The starting design is a helical minibinder of 86 residues that sits against a response regulator receiver protein. All structures and binding outcomes here are computed predictions, and none comes from an experiment.

Target sequence: MQTAPPPPSVLLLAHPTPASEDLFADLARREDLCLLRVATAAAANRTIDEMPVALVVTCPEVPVAAVESVLSHLERARPGTPVLAVRPRQPPEPAGWGERGVAVLRLPLLAGVLSRSIDVVLGMKRLG

Starting binder: GMLEQARDDFRLIKEFYRQGTISLDGAIRIYRRIARRLRRRGFTRFARYERALREMLDSKDRNGLEEAFLRLADKIEELAEELIRQ

In silico complex, binder last:
Amino acid sequence: MQTAPPPPSVLLLAHPTPASEDLFADLARREDLCLLRVATAAAANRTIDEMPVALVVTCPEVPVAAVESVLSHLERARPGTPVLAVRPRQPPEPAGWGERGVAVLRLPLLAGVLSRSIDVVLGMKRLG
Amino acid sequence: GMLEQARDDFRLIKEFYRQGTISLDGAIRIYRRIARRLRRRGFTRFARYERALREMLDSKDRNGLEEAFLRLADKIEELAEELIRQ
Repeated sequence: MQTAPPPPSVLLLAHPTPASEDLFADLARREDLCLLRVATAAAANRTIDEMPVALVVTCPEVPVAAVESVLSHLERARPGTPVLAVRPRQPPEPAGWGERGVAVLRLPLLAGVLSRSIDVVLGMKRLG
Repeated sequence: GMLEQARDDFRLIKEFYRQGTISLDGAIRIYRRIARRLRRRGFTRFARYERALREMLDSKDRNGLEEAFLRLADKIEELAEELIRQ
């Protein structure tokens, strides 16, 4: 079997809740991504150390402190790694997240918005 | 190709911003990421825009930033359209 280059790894920081499962259902079906799911900042940081993560996505229920732990780790270990943070409209995220590489997506998300945002961030071909 | 996809991606991110779906800093950062990707693939005229977007992200002065970004976004899309027509 010839080896194809592996799909980009997307690290999903999410508690395993029905809401998070619904948010990611479309992503979980994609064969052009390697979706890695972790529930804690510590597990996320371990994964970042162990493999080349192309993108981190954080779910709305993840506490700000956990997101900031991952941001601090990325700045040290893998600078330039993009982060998409899915958040409710309130409360606003801490100041400075944009400078630290975080793009915030606000709930409610129309169908396909997260998947299309991932495509844009990673430069992936749409419809193919 | 790549230019057409990038033009469409620029437009999509601007629309997400106008709808309130993505933050201003998020839109700027993604625009810069697309411009950088184009520069790395040989479309070197995007380099000045990549730099300008980086300066916007680094700026501590938020006055007029939205207006400046939207004007820059229009110029970036115009360059992409120009290059597509060549």

The binder's first two helices lie against the target helix bearing Val113, Val120 and Val121. The loop between them makes backbone hydrogen bonds to Val104 and Arg106 in a neighbouring target strand. Each round mutates the baseline, the best design so far.

## Round 1: Ile22Thr

Changing isoleucine 22 to threonine is predicted to impair binding severely. Ile22 rests on target Leu105 from the binder's loop, and with threonine there the binder cannot be placed reliably. The smaller, polar side chain probably weakens a hydrophobic anchor.

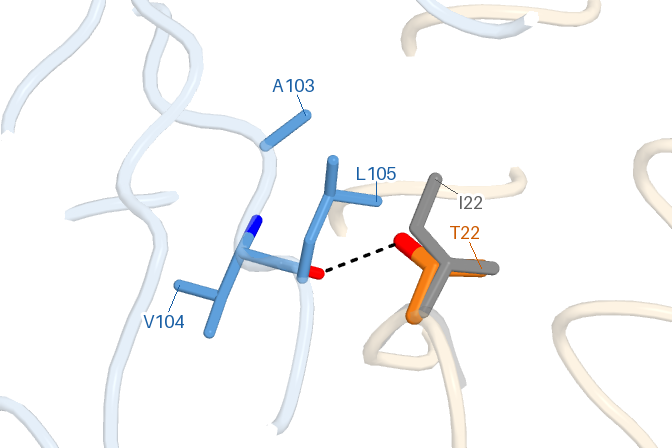
Isoleucine 22 (gray) to threonine (orange), with target Ala103, Val104 and Leu105 (blue). Each close-up shows one of several predicted models, with close polar atoms joined by dashes; the text counts only contacts that most of the models share.

## Round 2: Asp9Val

The aspartate 9 to valine variant is expected to bind far less strongly. In the first helix, Asp9 touches target Val120 and forms a salt bridge with target Arg126. Valine cannot pair with that charge, which may be why no convincing complex emerges.

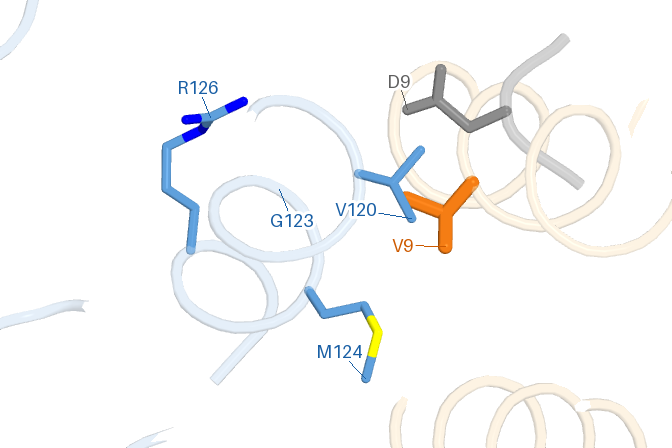
Aspartate 9 to valine, with target Val120, Gly123, Met124 and Arg126.

## Round 3: Ile30Leu

Modelled with the target, the isoleucine 30 to leucine variant looks a much weaker binder. Ile30, in the second helix, fits against target Ala103 and Val121. Leucine is similarly hydrophobic, yet the docking becomes uncertain, suggesting that it matters where the side chain branches.

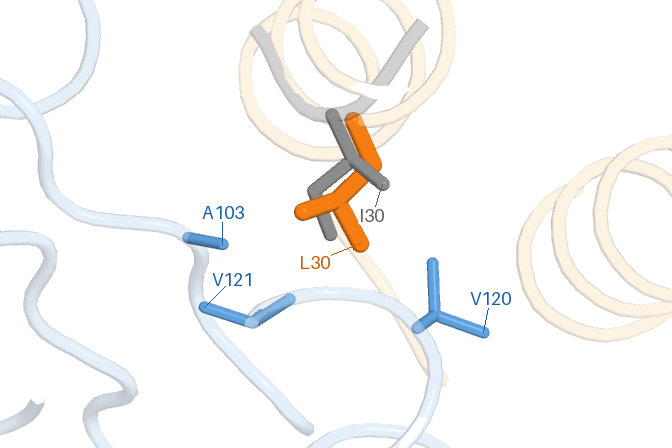
Isoleucine 30 to leucine, with target Ala103, Val120 and Val121.

## Round 4: Gly26Asn

The glycine 26 to asparagine mutation leaves predicted affinity about the same and is not kept. Gly26, in the second helix, grazes target Val102 and Ala103. Asparagine finds no consistent partner and the binder docks differently, so the tie does not show that it fits the original arrangement.

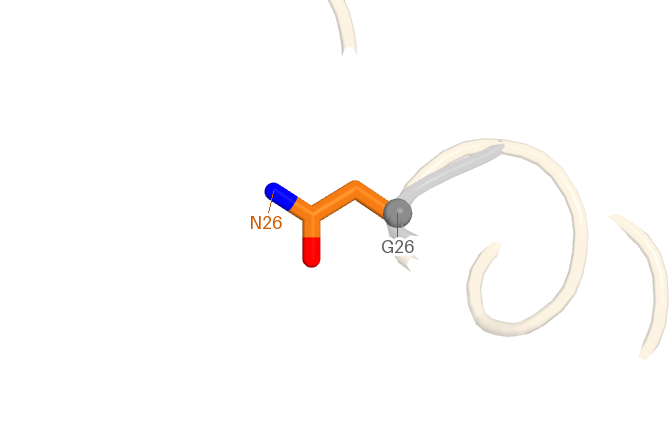
Glycine 26 to asparagine, with the previous binder superimposed on the new pose.

## Round 5: Phe16His

On mutating phenylalanine 16 to histidine, computed binding is greatly diminished. Phe16 extends from the first helix onto target Val113, whereas the variant has no dependable placement. Histidine retains a ring, but presumably one too polar or too small for this patch.

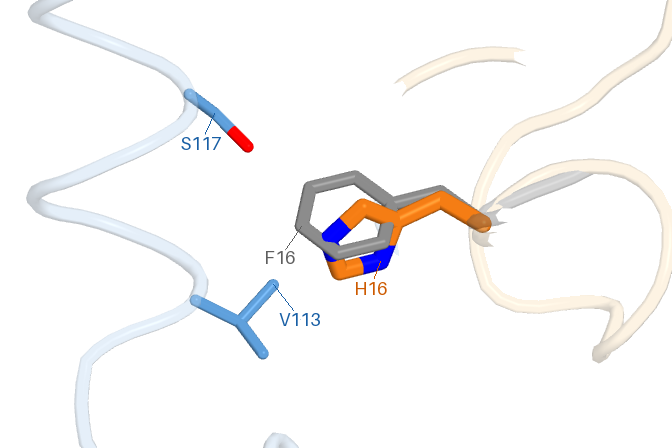
Phenylalanine 16 to histidine, overlaid on the earlier pose, with target Val113 and Ser117.

## Round 6: Phe16Val

For phenylalanine 16 to valine, the predicted binding outlook is strongly negative. Again the complex is poorly defined. Hydrophobicity alone seems insufficient, and valine is probably too short to replace the ring against target Val113.

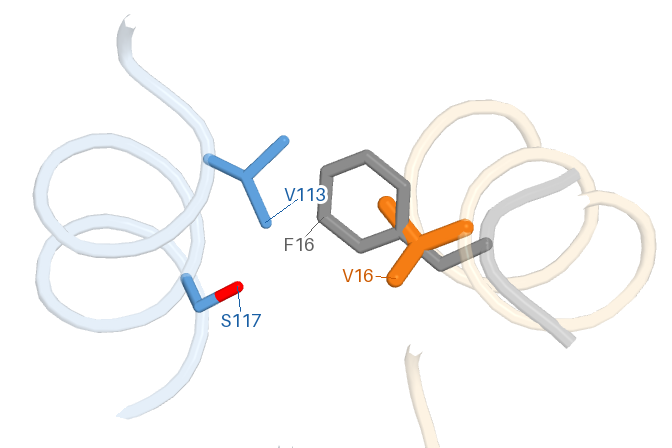
Phenylalanine 16 to valine, with target Val113 and Ser117.

## Round 7: Ser23Leu

In this binder, serine 23 to leucine impairs predicted binding. This loop position keeps its backbone hydrogen bond to target Val104, and leucine adds packing against target Val104 and Arg106. Those contacts do not explain the loss, though they warn that touching more surface need not help.

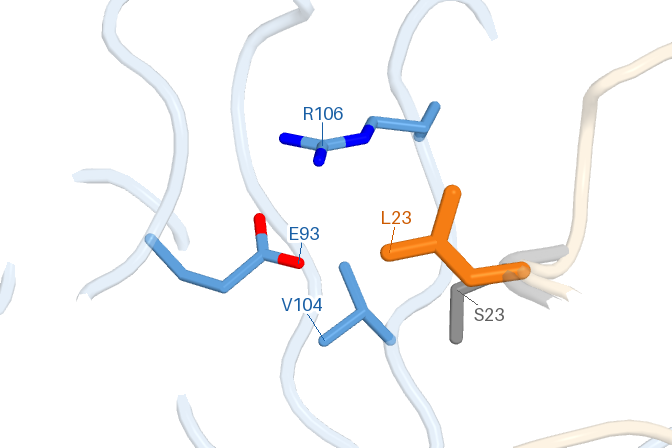
Serine 23 to leucine, with target Glu93, Val104 and Arg106.

## Round 8: Arg37His

The arginine 37 to histidine variant is predicted to bind much more weakly. From the second helix, Arg37 hydrogen bonds to the target backbone at Val120 and Val121 and lies against Gly123. The variant cannot be docked with confidence, perhaps because histidine falls short of the carbonyls at the end of the target helix.

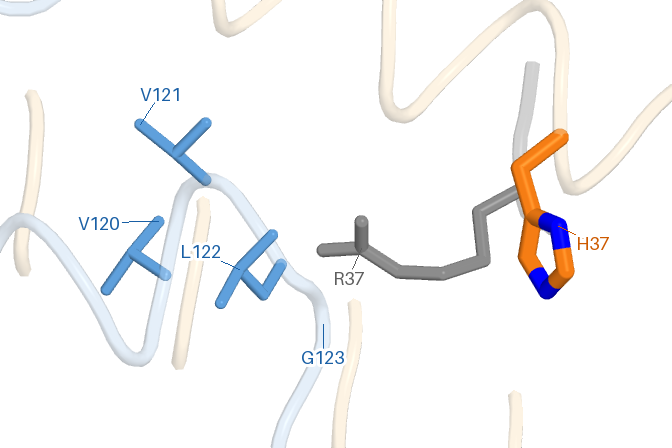
Arginine 37 to histidine, with target Val120, Val121, Leu122 and Gly123.

## Round 9: Ile13Asp

As modelled, the isoleucine 13 to aspartate variant appears a far weaker binder. Ile13, in the first helix, covers target Val120, and aspartate leaves the binding mode unresolved. Burying a carboxylate against a valine would likely cost hydration and return little.

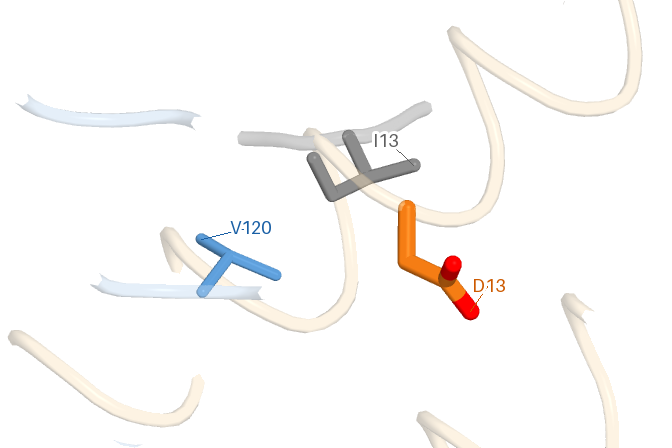
Isoleucine 13 to aspartate, with target Val120.

## Round 10: Ser23Thr

The serine 23 to threonine mutation boosts predicted affinity and enters the baseline. The backbone hydrogen bond to target Val104 persists, and the side chain now also leans on that valine. Since leucine touched it too and fared worse, the advantage may lie in threonine's compact, beta-branched shape, which suits an extended backbone, or in adding bulk while keeping a hydroxyl.

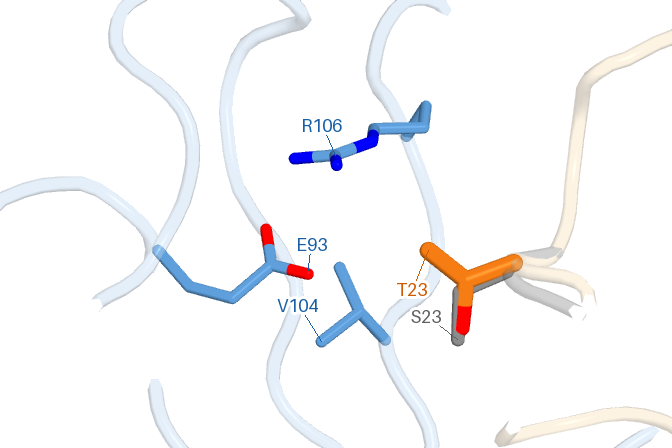
Serine 23 to threonine, with target Glu93, Val104 and Arg106.

## Round 11: Asp9Phe

With aspartate 9 mutated to phenylalanine, computed binding falls far below the new baseline. A ring might be expected to suit target Val120, but no reliable complex results. Both hydrophobic replacements give up the salt bridge to target Arg126, which points to the charge as the useful feature.

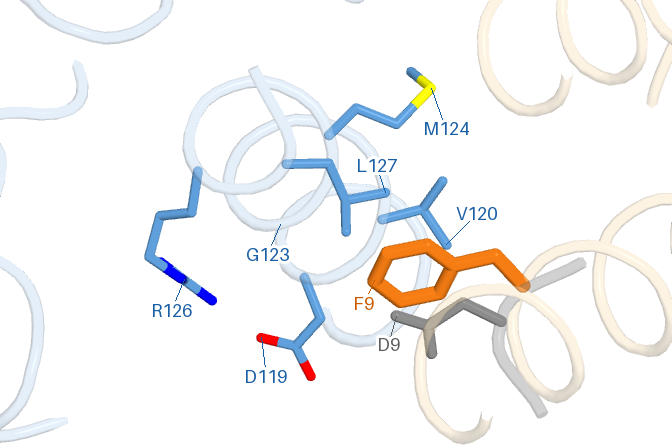
Aspartate 9 to phenylalanine, with target residues including Asp119, Val120 and Arg126.

## Round 12: Arg33Phe

The computed outlook for arginine 33 to phenylalanine is much weaker binding. Arg33, in the second helix, runs along target Pro82 and Val121 and hydrogen bonds to the latter's backbone. Phenylalanine offers bulk without a donor, a plausible reason why the binder's position becomes uncertain.

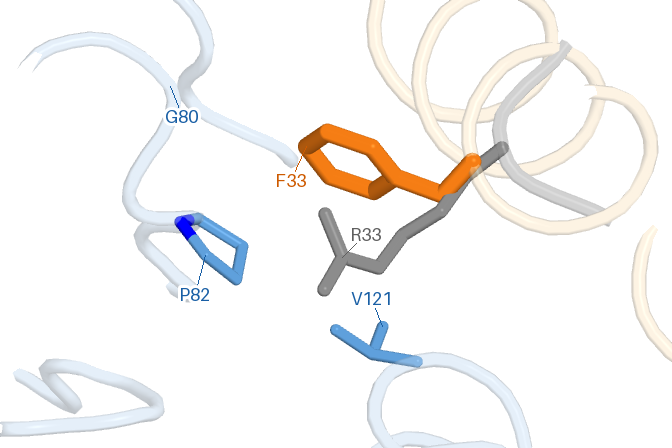
Arginine 33 to phenylalanine, with target Gly80, Pro82 and Val121.

## Round 13: Thr21Gln

Introducing threonine 21 to glutamine greatly improves predicted binding, and it is carried forward with Thr23. In the loop, Thr21 offered only a backbone hydrogen bond to target Arg106. Glutamine keeps this, hydrogen bonds to the target backbone at Pro108 and Leu110, and nestles against target Leu109, Leu110 and Val113.

The longer side chain apparently delivers its amide to a target loop that threonine could not reach. Binder Phe16 also gains contact with target Arg116, and binder Thr23 with target Arg106, as though the whole region seats more closely.

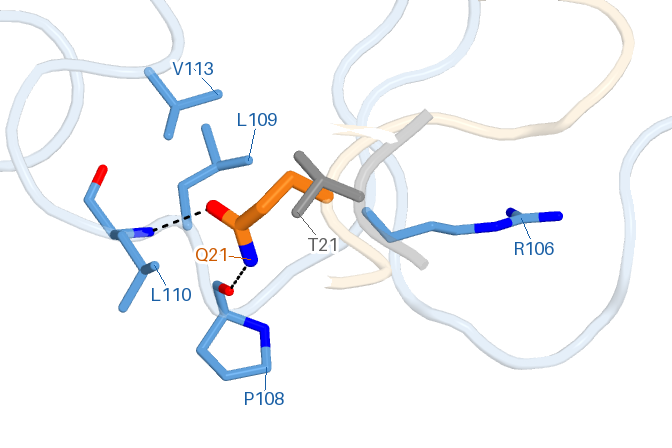
Threonine 21 to glutamine, with target Arg106, Pro108, Leu109, Leu110 and Val113.

## Round 14: Ile13Tyr

The isoleucine 13 to tyrosine variant is expected to bind far less strongly. Tyrosine trades target Val120 for Arg116 and Ser117, hydrogen bonding to the serine, while binder Asp9 gains a salt bridge to target Arg116. However, binder Gln5 loses its hydrogen bond to target Met124, and binder Phe16 and Gln21 lose their packing on target Arg116 and Val113, respectively. Taken with aspartate, this suggests that aliphatic contact with Val120 is worth more than new polar bonds.

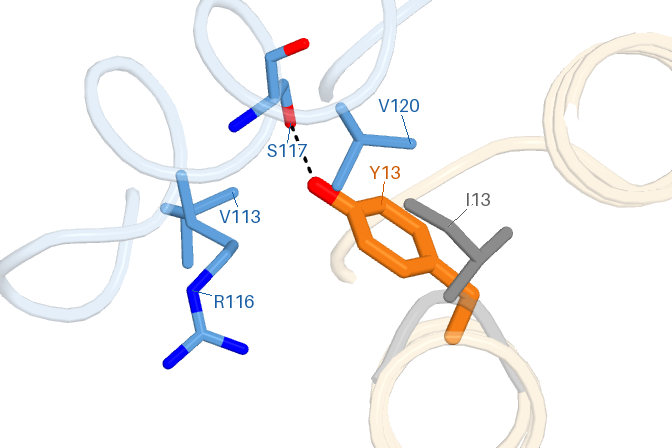
Isoleucine 13 to tyrosine, with target Val113, Arg116, Ser117 and Val120.

## Round 15: Arg29Val

Modelled in the complex, the arginine 29 to valine variant looks a stronger binder and becomes the baseline. Arg29, in the second helix, initially hydrogen bonded to the target backbone at Gly98 and Glu99, but by now only touches target Gly101. Valine settles against target Gly98, Gly101, Val102 and Ala103, and binder Arg54 gains a hydrogen bond to the backbone of target Glu99. A short hydrophobe probably sits well on this glycine-rich surface.

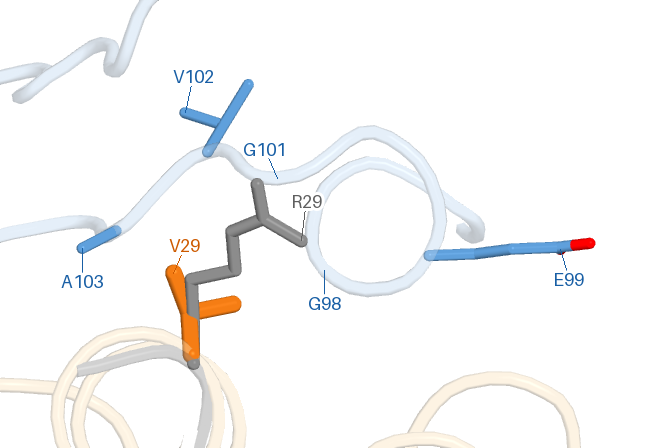
Arginine 29 to valine, with target Gly98, Glu99, Gly101, Val102 and Ala103.

## Round 16: Val29Tyr

The valine 29 to tyrosine mutation roughly preserves predicted affinity, so valine stays. Tyrosine keeps target Gly101 and reaches target Pro82 but gives up valine's other contacts. The position seems to accept different ways of packing, so small size alone is unlikely to explain valine's advantage over arginine.

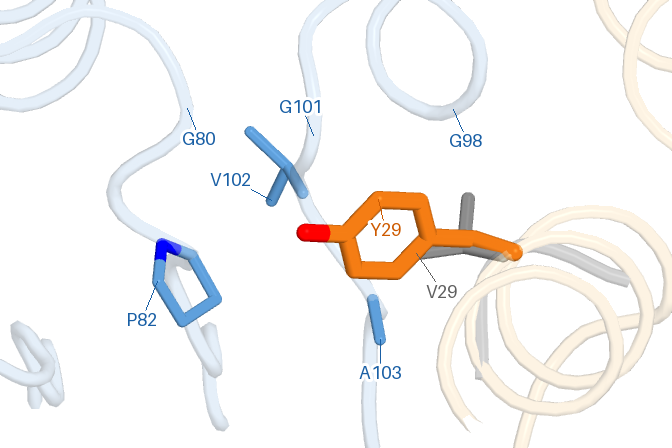
Valine 29 to tyrosine, with target residues including Pro82, Gly98, Gly101 and Ala103.

## Round 17: Arg54Ile

On mutating arginine 54 to isoleucine, computed binding is about unchanged, and the baseline keeps arginine. This third-helix position loses its hydrogen bond to the backbone of target Glu99 and makes no lasting contact, while binder Asp58 comes against that glutamate. Either the bond contributes little or the new contact offsets it.

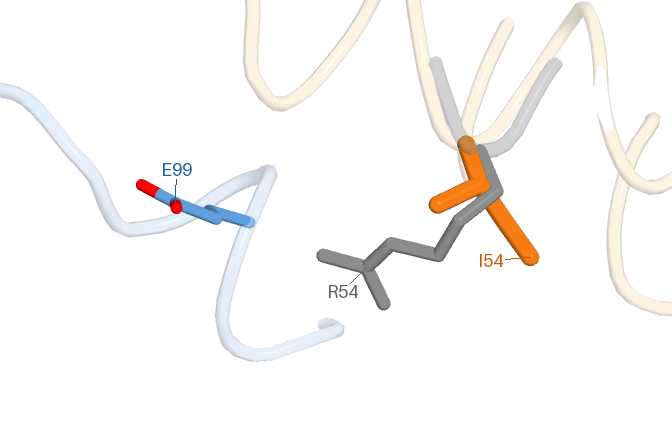
Arginine 54 to isoleucine, with target Glu99.

## Round 18: Gly26Leu

For glycine 26 to leucine, the predicted effect on binding is strongly negative. Gly26 now just brushes target Ala103 and Val104, and leucine yields no trustworthy docking. There is probably little room beside the strand, which would also account for asparagine's tie coming with a different pose.

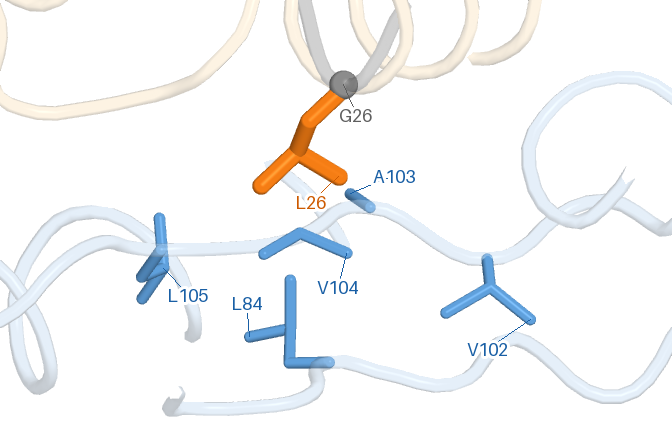
Glycine 26 to leucine, overlaid on the earlier pose, with target Leu84 and Val102 through Leu105.

## Round 19: Phe16Tyr

Changing phenylalanine 16 to tyrosine has essentially no effect on predicted binding, and phenylalanine is retained. Tyrosine still covers target Val113, though it loses contact with target Arg116. Set beside histidine and valine, this suggests that a six-membered aromatic ring on Val113 is what counts.

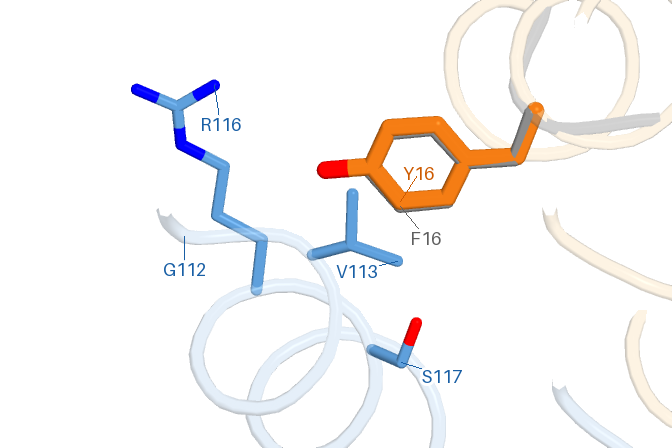
Phenylalanine 16 to tyrosine, with target Gly112, Val113, Arg116 and Ser117.

## The best design and what the target favors

The best design combines serine 23 to threonine, threonine 21 to glutamine and arginine 29 to valine. It is predicted to bind far better than the start, with a confidently modelled interface.

Final binder: GMLEQARDDFRLIKEFYRQGQITLDGAIVIYRRIARRLRRRGFTRFARYERALREMLDSKDRNGLEEAFLRLADKIEELAEELIRQ

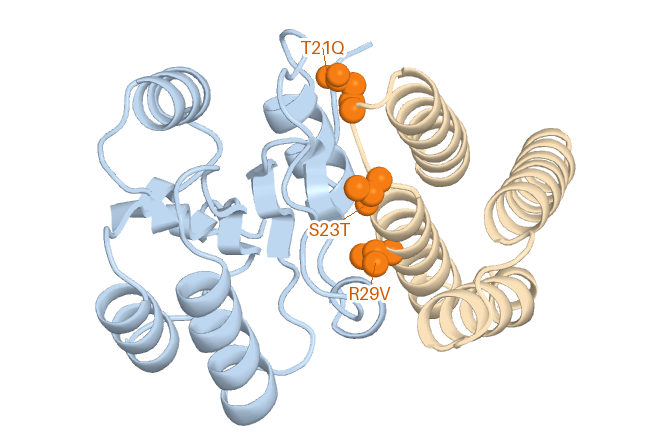
The final complex, with the target pale blue, the binder pale orange and the side chains that differ from the start as orange spheres.

The predictions favor a closely fitted hydrophobic centre: binder Ile13 on target Val120, Ile22 on target Leu105, Ile30 on target Ala103 and Val121, and phenylalanine or tyrosine at 16 on target Val113. Around it they favor specific polar partners, with binder Asp9 pairing with target Arg126, and binder Arg33 and Arg37 bonding to the backbone at the end of the target helix.

In the binder loop that pairs with the target strand, the models prefer glutamine at 21, to reach the backbone of target Pro108 and Leu110, and a compact threonine at 23. Binder position 29 does well with valine or tyrosine, while 54 takes arginine or isoleucine about equally.

The changes to avoid, on these predictions, are charge or aromatic bulk at binder position 13, smaller or more polar substitutes such as valine or histidine at 16 and threonine at 22, and loss of the charged side chains at 9, 33 and 37. Leucine is disfavored at 23, at 26, where glycine suits this pose, and even as a replacement for isoleucine at 30.